A minibinder against a Flavobacteriaceae nicotinate-nucleotide adenylyltransferase

The starting design is a helical minibinder of 89 residues, set against several surface loops of its target, a probable nicotinate-nucleotide adenylyltransferase from a Flavobacteriaceae bacterium. Nothing here is measured: the structures are computed, and each effect comes from comparing predicted interfaces.

Target: MQKIGLFFGTFDPIHKGHLELINFFIKNSDLEFIWLILTPQSPFKKKTEIQSSSSRLELISIALEGNSKVKINTIEFELPKPNYTFLTLRELKKQYPDNKFILLLGADNIVNFQNWKAYNEILENHELYIYPRKISGPIPNYFINHPKIYWMNAPLIDASSTDIRNKIKNKKSIRNLVPENVCYSILEKKLYI

Starting design: MDEREVDELKERIREEYEKDPENRKIVKRLARLMRLYVRAKERYKRGDRGALRRMEEYRQQIGKILGNLQFGAEDFVDELDRELIKMRQ

Predicted complex (target, then binder):
């Protein structure tokens, strides 16, 4: 069974922090592939902040530049809203029964994981690989020693798509926050202004 | 965020999420908490020192609800946290 790491996100835009984590998992884990599961735009974003899915997909494609270990997957666009992760995982297992799916989560997600719908089902069927993030509260004791949860020695990433979008609106440079080809594409297509 | 923006947020979430009856409760609870948060913000601006603590409490309750919505609300939460950090200064 091939082990596939699932990296969920809006990637709006994809940035060096995402790529650094992706490269870490490729180099330092048992994952054969990483699938970026593109999350549909959330109703929590203001309409003036919404970027098309095709723009996000294009930036991801540019950023990955033929990396054969990383694939984009848009399955959540075919699923009912809200996109609950346990339903996405069920559908992935249905479509790809010969793959083992491992959920890649930031520490900030694990803090509230017990509030996720059907979190027990997720843990029954999937391992979780946790990368460090700044957290706003304690990690529940139940998860700290859980046999399905693995704590990765990945770098602490302090980059965010929100900061990048704000810098673009304020006409500040994002050159060091995204790959150069992504930066050029954002500027050429006037995204996030 | 002001109260009109809370109404717009509620409507966007309602249009996308209320097909499932369980989501109706989540939308109502979230909208109520956001309105309380905004009203506490206005009181804090007018000198009510206790309002900041209430905003922080409402933010924590919002975070519990948004854990149920998983990856869809990350930027929204970041906006609230940045606002609270700024107000503590």

Binder residues L9, I13, L30, L66, L69, A73 and F76 gather around target F44. The binder's loop before helix 4 places Q70 and F71 against target W116, while D75 in helix 4 pairs with target K45 and R165. Each trial is made on the best design so far, called the reference.

Trial 1. With R12->F and F76->L together, the variant is predicted to bind less strongly than the reference. In helix 1, R12 hydrogen bonds to the backbone of target P43 and K45, which a phenyl ring cannot do, and leucine offers target F44 less surface than F76. The variant has no reliable placement, and the two effects cannot be separated.

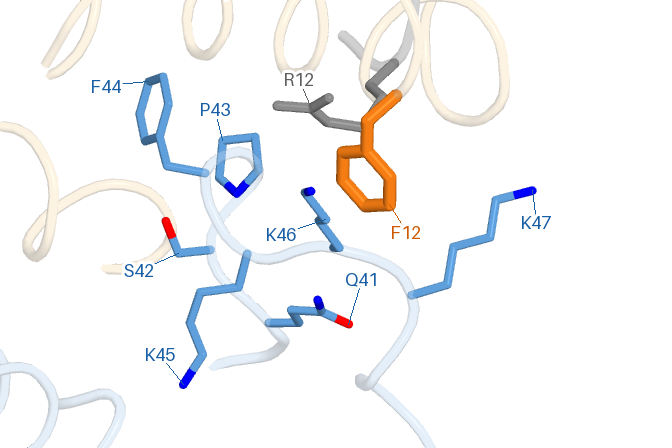
R12->F near target P43, F44 and K45, with the old side chain gray, the new one orange and target residues blue. Dashes in these pictures mark polar contacts in a single prediction; the text follows the consensus of the predictions, so the two can differ.

Trial 2. I13->M is expected to leave the binder about as potent at binding as the reference. In helix 1, isoleucine rests on target F44, and methionine reaches both F44 and P43. Either hydrophobic side chain seems to suit this spot, and I13 stays.

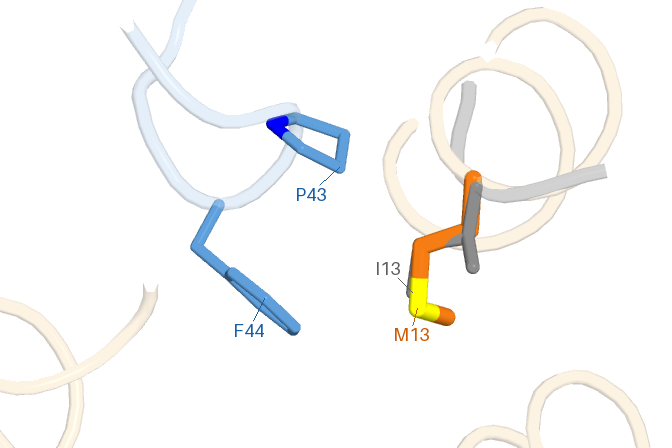
I13->M beside target P43 and F44.

Trial 3. If you make R12->K, predicted binding goes down, and the variant finds no dependable pose. Lysine keeps the positive charge, so charge alone appears insufficient. Arginine's longer reach and broad hydrogen-bonding head probably serve the backbone of target P43 and K45 better.

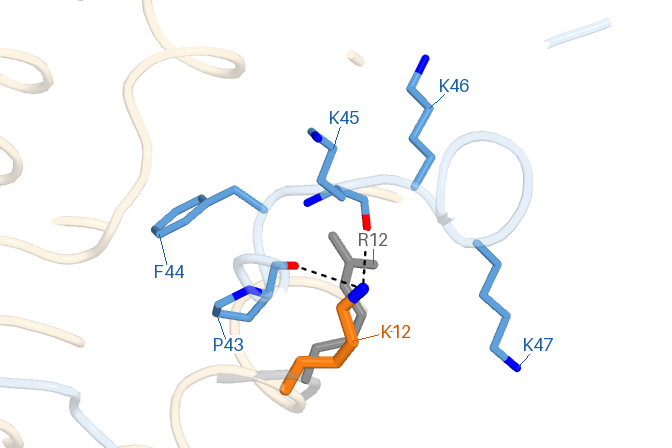
R12->K beside the target stretch from P43 to K47.

Trial 4. The Q70->R variant is predicted to bind more weakly than the reference. In the binder's loop, glutamine lies against target Y84 and W116 and hydrogen bonds to both the backbone and side chain of T85. Arginine gains a salt bridge to target E76 and a bond to the N83 backbone, but gives up Y84 and the T85 backbone, while binder F71 leaves target L105. The longer side chain probably overshoots a close-fitting site.

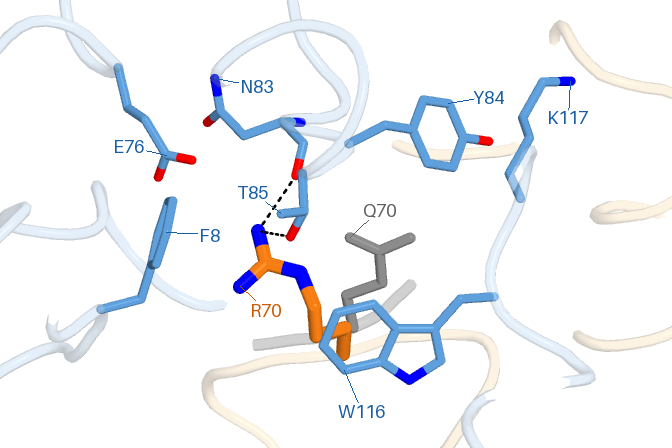
Q70->R among target E76, N83, Y84, T85 and W116.

Trial 5. Q70->E with G72->D may make the binder more potent, by prediction, and this pair becomes the reference. Glutamate matches glutamine in length, keeps its contacts and adds a hydrogen bond to the backbone of target K117. D72 keeps glycine's backbone bond to target S42. The pose also shifts: binder F71 moves from target F8, L105 and W116 to P82 and N83, and binder G67 bonds through its backbone to target N112. Neither change can be credited alone.

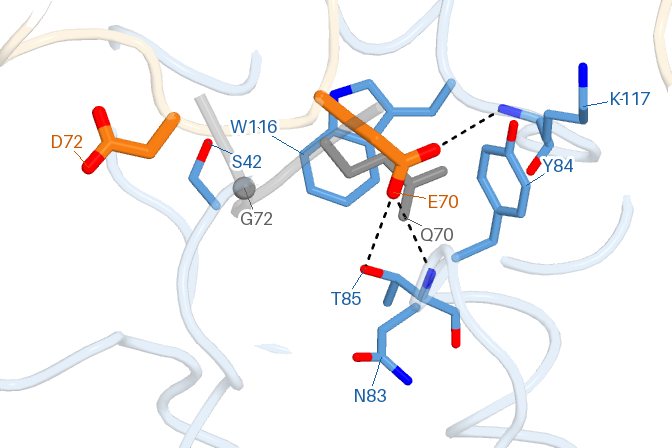
Q70->E and G72->D with target S42, Y84, T85, W116 and K117.

Trial 6. Make D75->N, and computed binding falls sharply. In helix 4, aspartate forms salt bridges with target K45 and R165 and a hydrogen bond with T162. Asparagine is similar in size but neutral, and merely rests on T162. Those charge pairs apparently far outweigh any repulsion from nearby target E49.

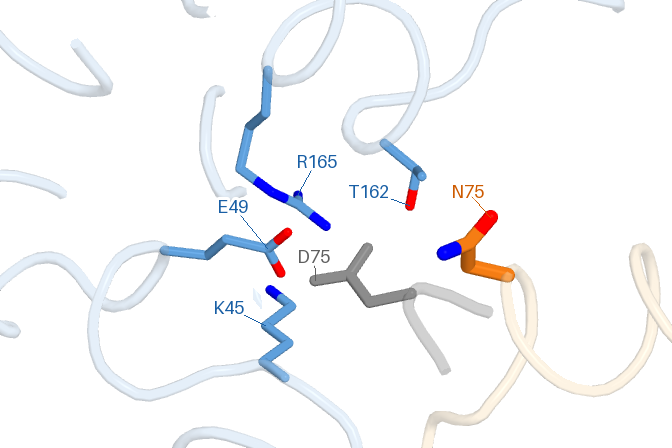
D75->N among target K45, E49, T162 and R165.

Trial 7. The E79->M variant is predicted to bind far less strongly than the reference, with no credible pose. E79, in helix 4, only grazes target K46, so direct contacts do not explain the drop. Losing a negative charge near the target's lysines may contribute.

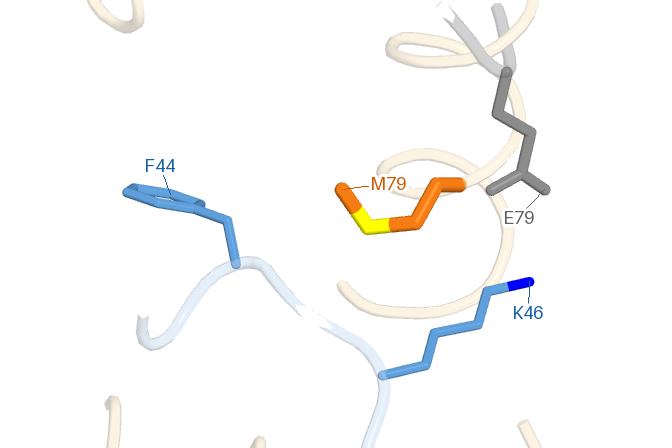
E79->M near target F44 and K46, with the variant laid onto the earlier design's pose.

Trial 8. E74->W is expected to make the binder much less potent at binding. In helix 4, glutamate hydrogen bonds to target S160 and T162 and lies against T162. A bulky indole is probably a poor fit for these small polar residues, and the variant cannot be placed with confidence.

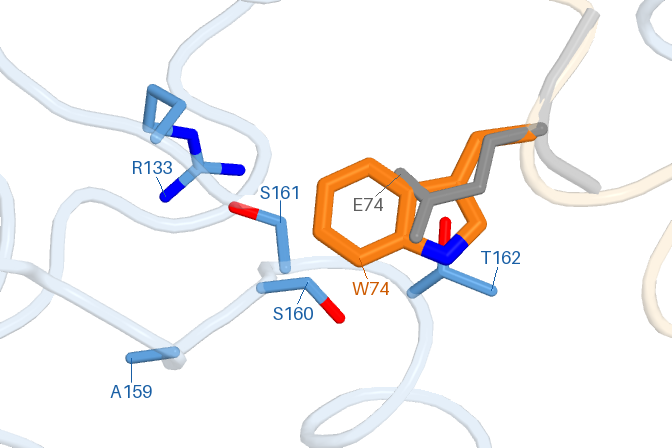
E74->W near target S160 and T162, with the variant laid onto the earlier design's pose.

Trial 9. If you make E16->M and G67->A together, modelled binding goes down. M16 in helix 1 touches target P43 and K81, as glutamate does. At the end of helix 3, A67 rests on target N112 in place of glycine's backbone bond. Binder K64 and N68 gain contact with target N115, but the salt bridges from binder E5 to target K46 and binder D20 to target K117 disappear. The trial cannot assign the loss to either change.

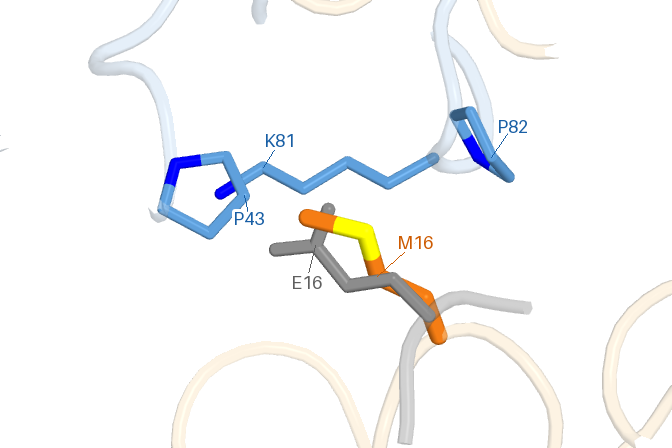
E16->M beside target P43, K81 and P82.

Trial 10. The D75->E variant is predicted to bind less strongly than the reference. Glutamate keeps the salt bridge to target R165 and stays near E49, but loses K45 and T162. Taken with trial 6, this suggests that the site needs both a negative charge and aspartate's short reach.

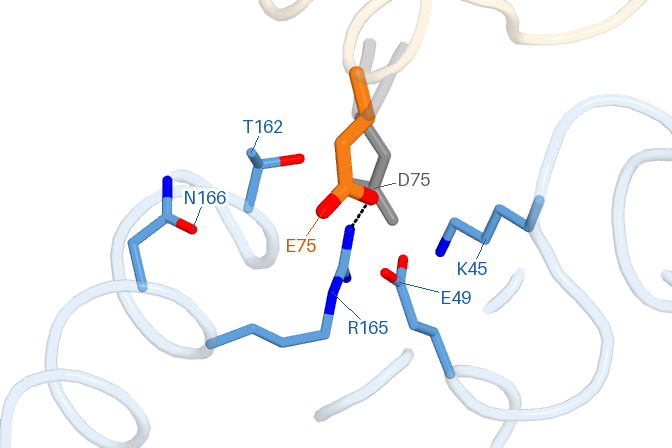
D75->E among target K45, E49, T162 and R165.

Trial 11. A73->V is expected to leave the binder far less potent at binding, and no convincing pose emerges. Alanine in the binder's loop sits against target F44. Branched valine may crowd that ring or strain the loop.

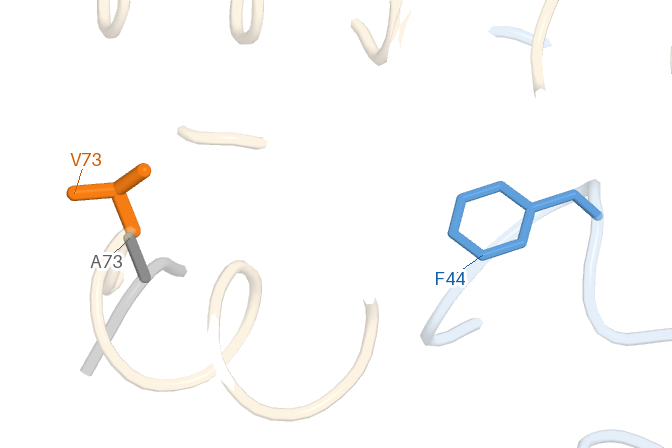
A73->V beside target F44.

Trial 12. Make G67->A, F76->L and D78->E together, and predicted binding goes up, so all three are carried forward. A67 again lies on target N112, binder K64 and N68 reach target N115, and N68 also bonds to target K117. F76 has only a marginal contact with target F44 by now, and L76 has no steady partner. In helix 4, the longer E78 stays against target T162 and switches its hydrogen bond from N166 to S160. The salt bridges lost in trial 9 are lost here too, so they appear dispensable in this combination. The gain belongs to the set.

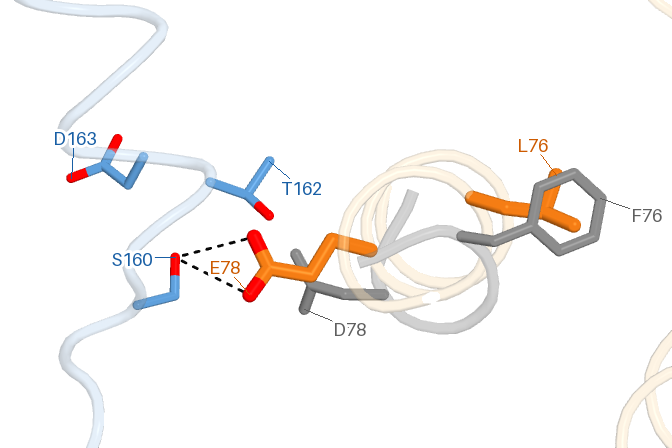
D78->E and F76->L with target S160, T162 and D163, the old binder laid onto the new pose.

Trial 13. With E16->M alone, the variant is predicted to bind more strongly and becomes the reference. Glutamate now only skims target Q41, P43 and K81, whereas methionine settles on P43, and binder Y17 gains contact with target Y84. A nonpolar chain plausibly suits the proline ring. Changes 16 and 67 are the pair that lost ground in trial 9, so their value seems to depend on the accompanying changes at 76 and 78.

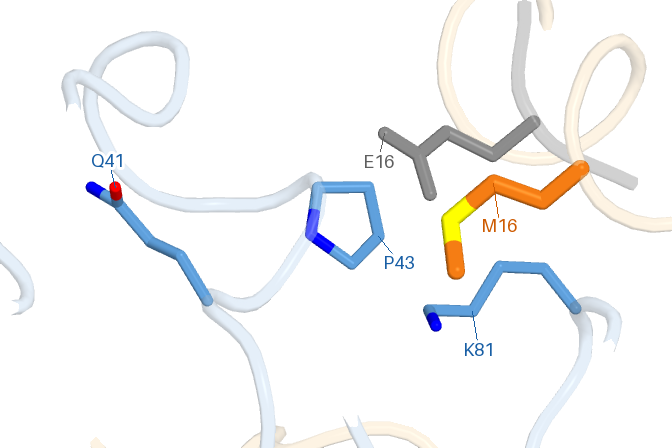
E16->M near target Q41, P43 and K81.

Trial 14. E70->D is expected to render the binder much less potent than the reference. Aspartate retains the same contacts with target Y84, T85 and W116, so these do not explain the loss. Elsewhere, binder R12 stops resting on target P43 and binder E74 lets go of target T162. The shorter side chain may hold its site only by pulling the binder out of position.

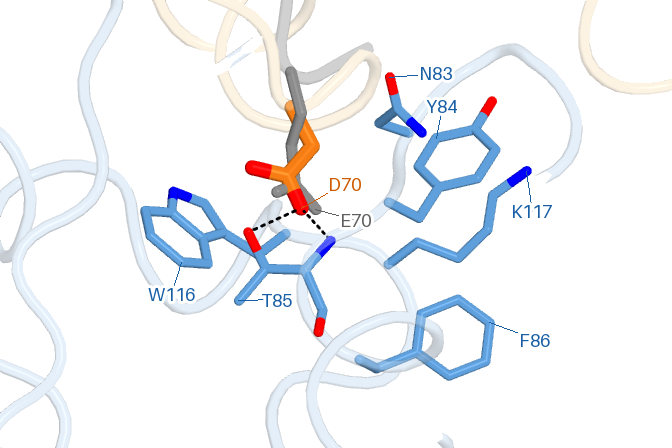
E70->D among target Y84, T85, W116 and K117.

Trial 15. If you make I26->N, computed binding goes up, and the change is kept. In helix 2, isoleucine hardly reaches target K117, and asparagine has no steady contact. Binder M16 gains target P82 while binder Y17 leaves target Y84. The benefit may be indirect, as the contacts offer no clear cause.

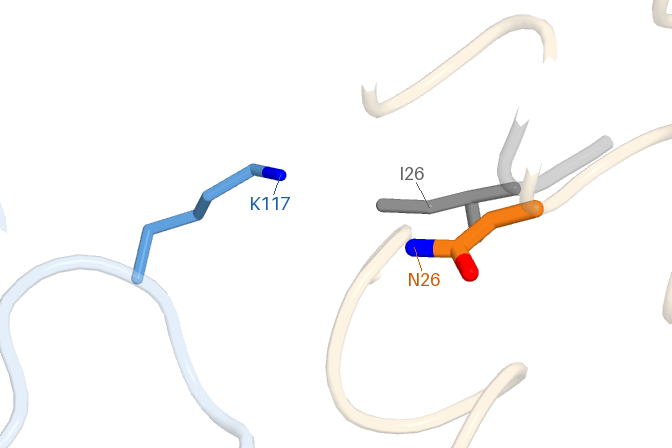
I26->N near target K117.

Trial 16. The variant with I13->R, L69->Q and E78->I is predicted to bind far less strongly and has no trustworthy pose. I13 and L69 only brush target P43 and Y84, respectively, but polar replacements could disturb hydrophobic packing within the binder. Isoleucine at 78 cannot make glutamate's hydrogen bond to target S160. Any of the three could be responsible.

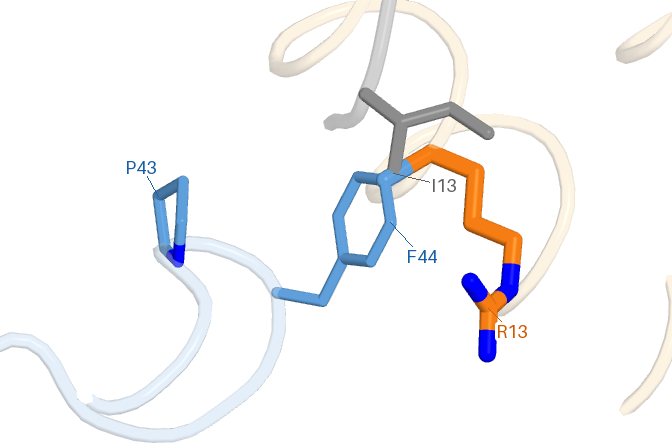
I13->R beside target P43 and F44.

The best design is the reference from trial 15, carrying E16->M, I26->N, G67->A, Q70->E, G72->D, F76->L and D78->E. It is predicted to bind far better than the start, with a confidently modelled interface.

Final design: MDEREVDELKERIREMYEKDPENRKNVKRLARLMRLYVRAKERYKRGDRGALRRMEEYRQQIGKILANLEFDAEDLVEELDRELIKMRQ

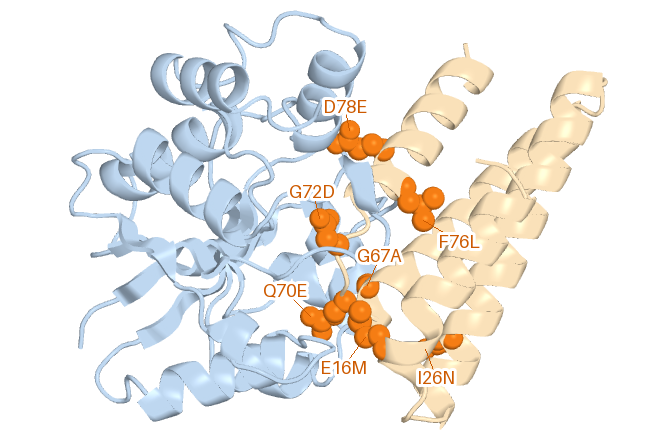
The final complex, with the target pale blue, the binder pale orange and side chains that differ from the start as orange spheres.

The predictions favor a nonpolar cover for target P43, F44 and P82, supplied by binder L9, M16, Y17, L66, F71, L76 and a small A73, with arginine at 12 bonding to the P43 backbone. At binder position 70 they favor a side chain of glutamate's or glutamine's length, lying against target Y84 and W116 and bonding to T85. In the best model, binder A67 and N68 meet target N112, N115 and K117, while binder D72 pairs with target K45.

Along helix 4, the predictions favor acidic side chains: aspartate at 75 for target R165 and T162, glutamates at 74 and 78 near target S160 and T162, and glutamate at 79 despite its scant contact. They argue against neutralizing or lengthening D75, placing large hydrophobic residues at 74 or 79, enlarging A73, and putting arginine or aspartate at 70. Even similar replacements, such as lysine for R12, can cost predicted binding, because this surface appears to need the right reach as well as the right charge.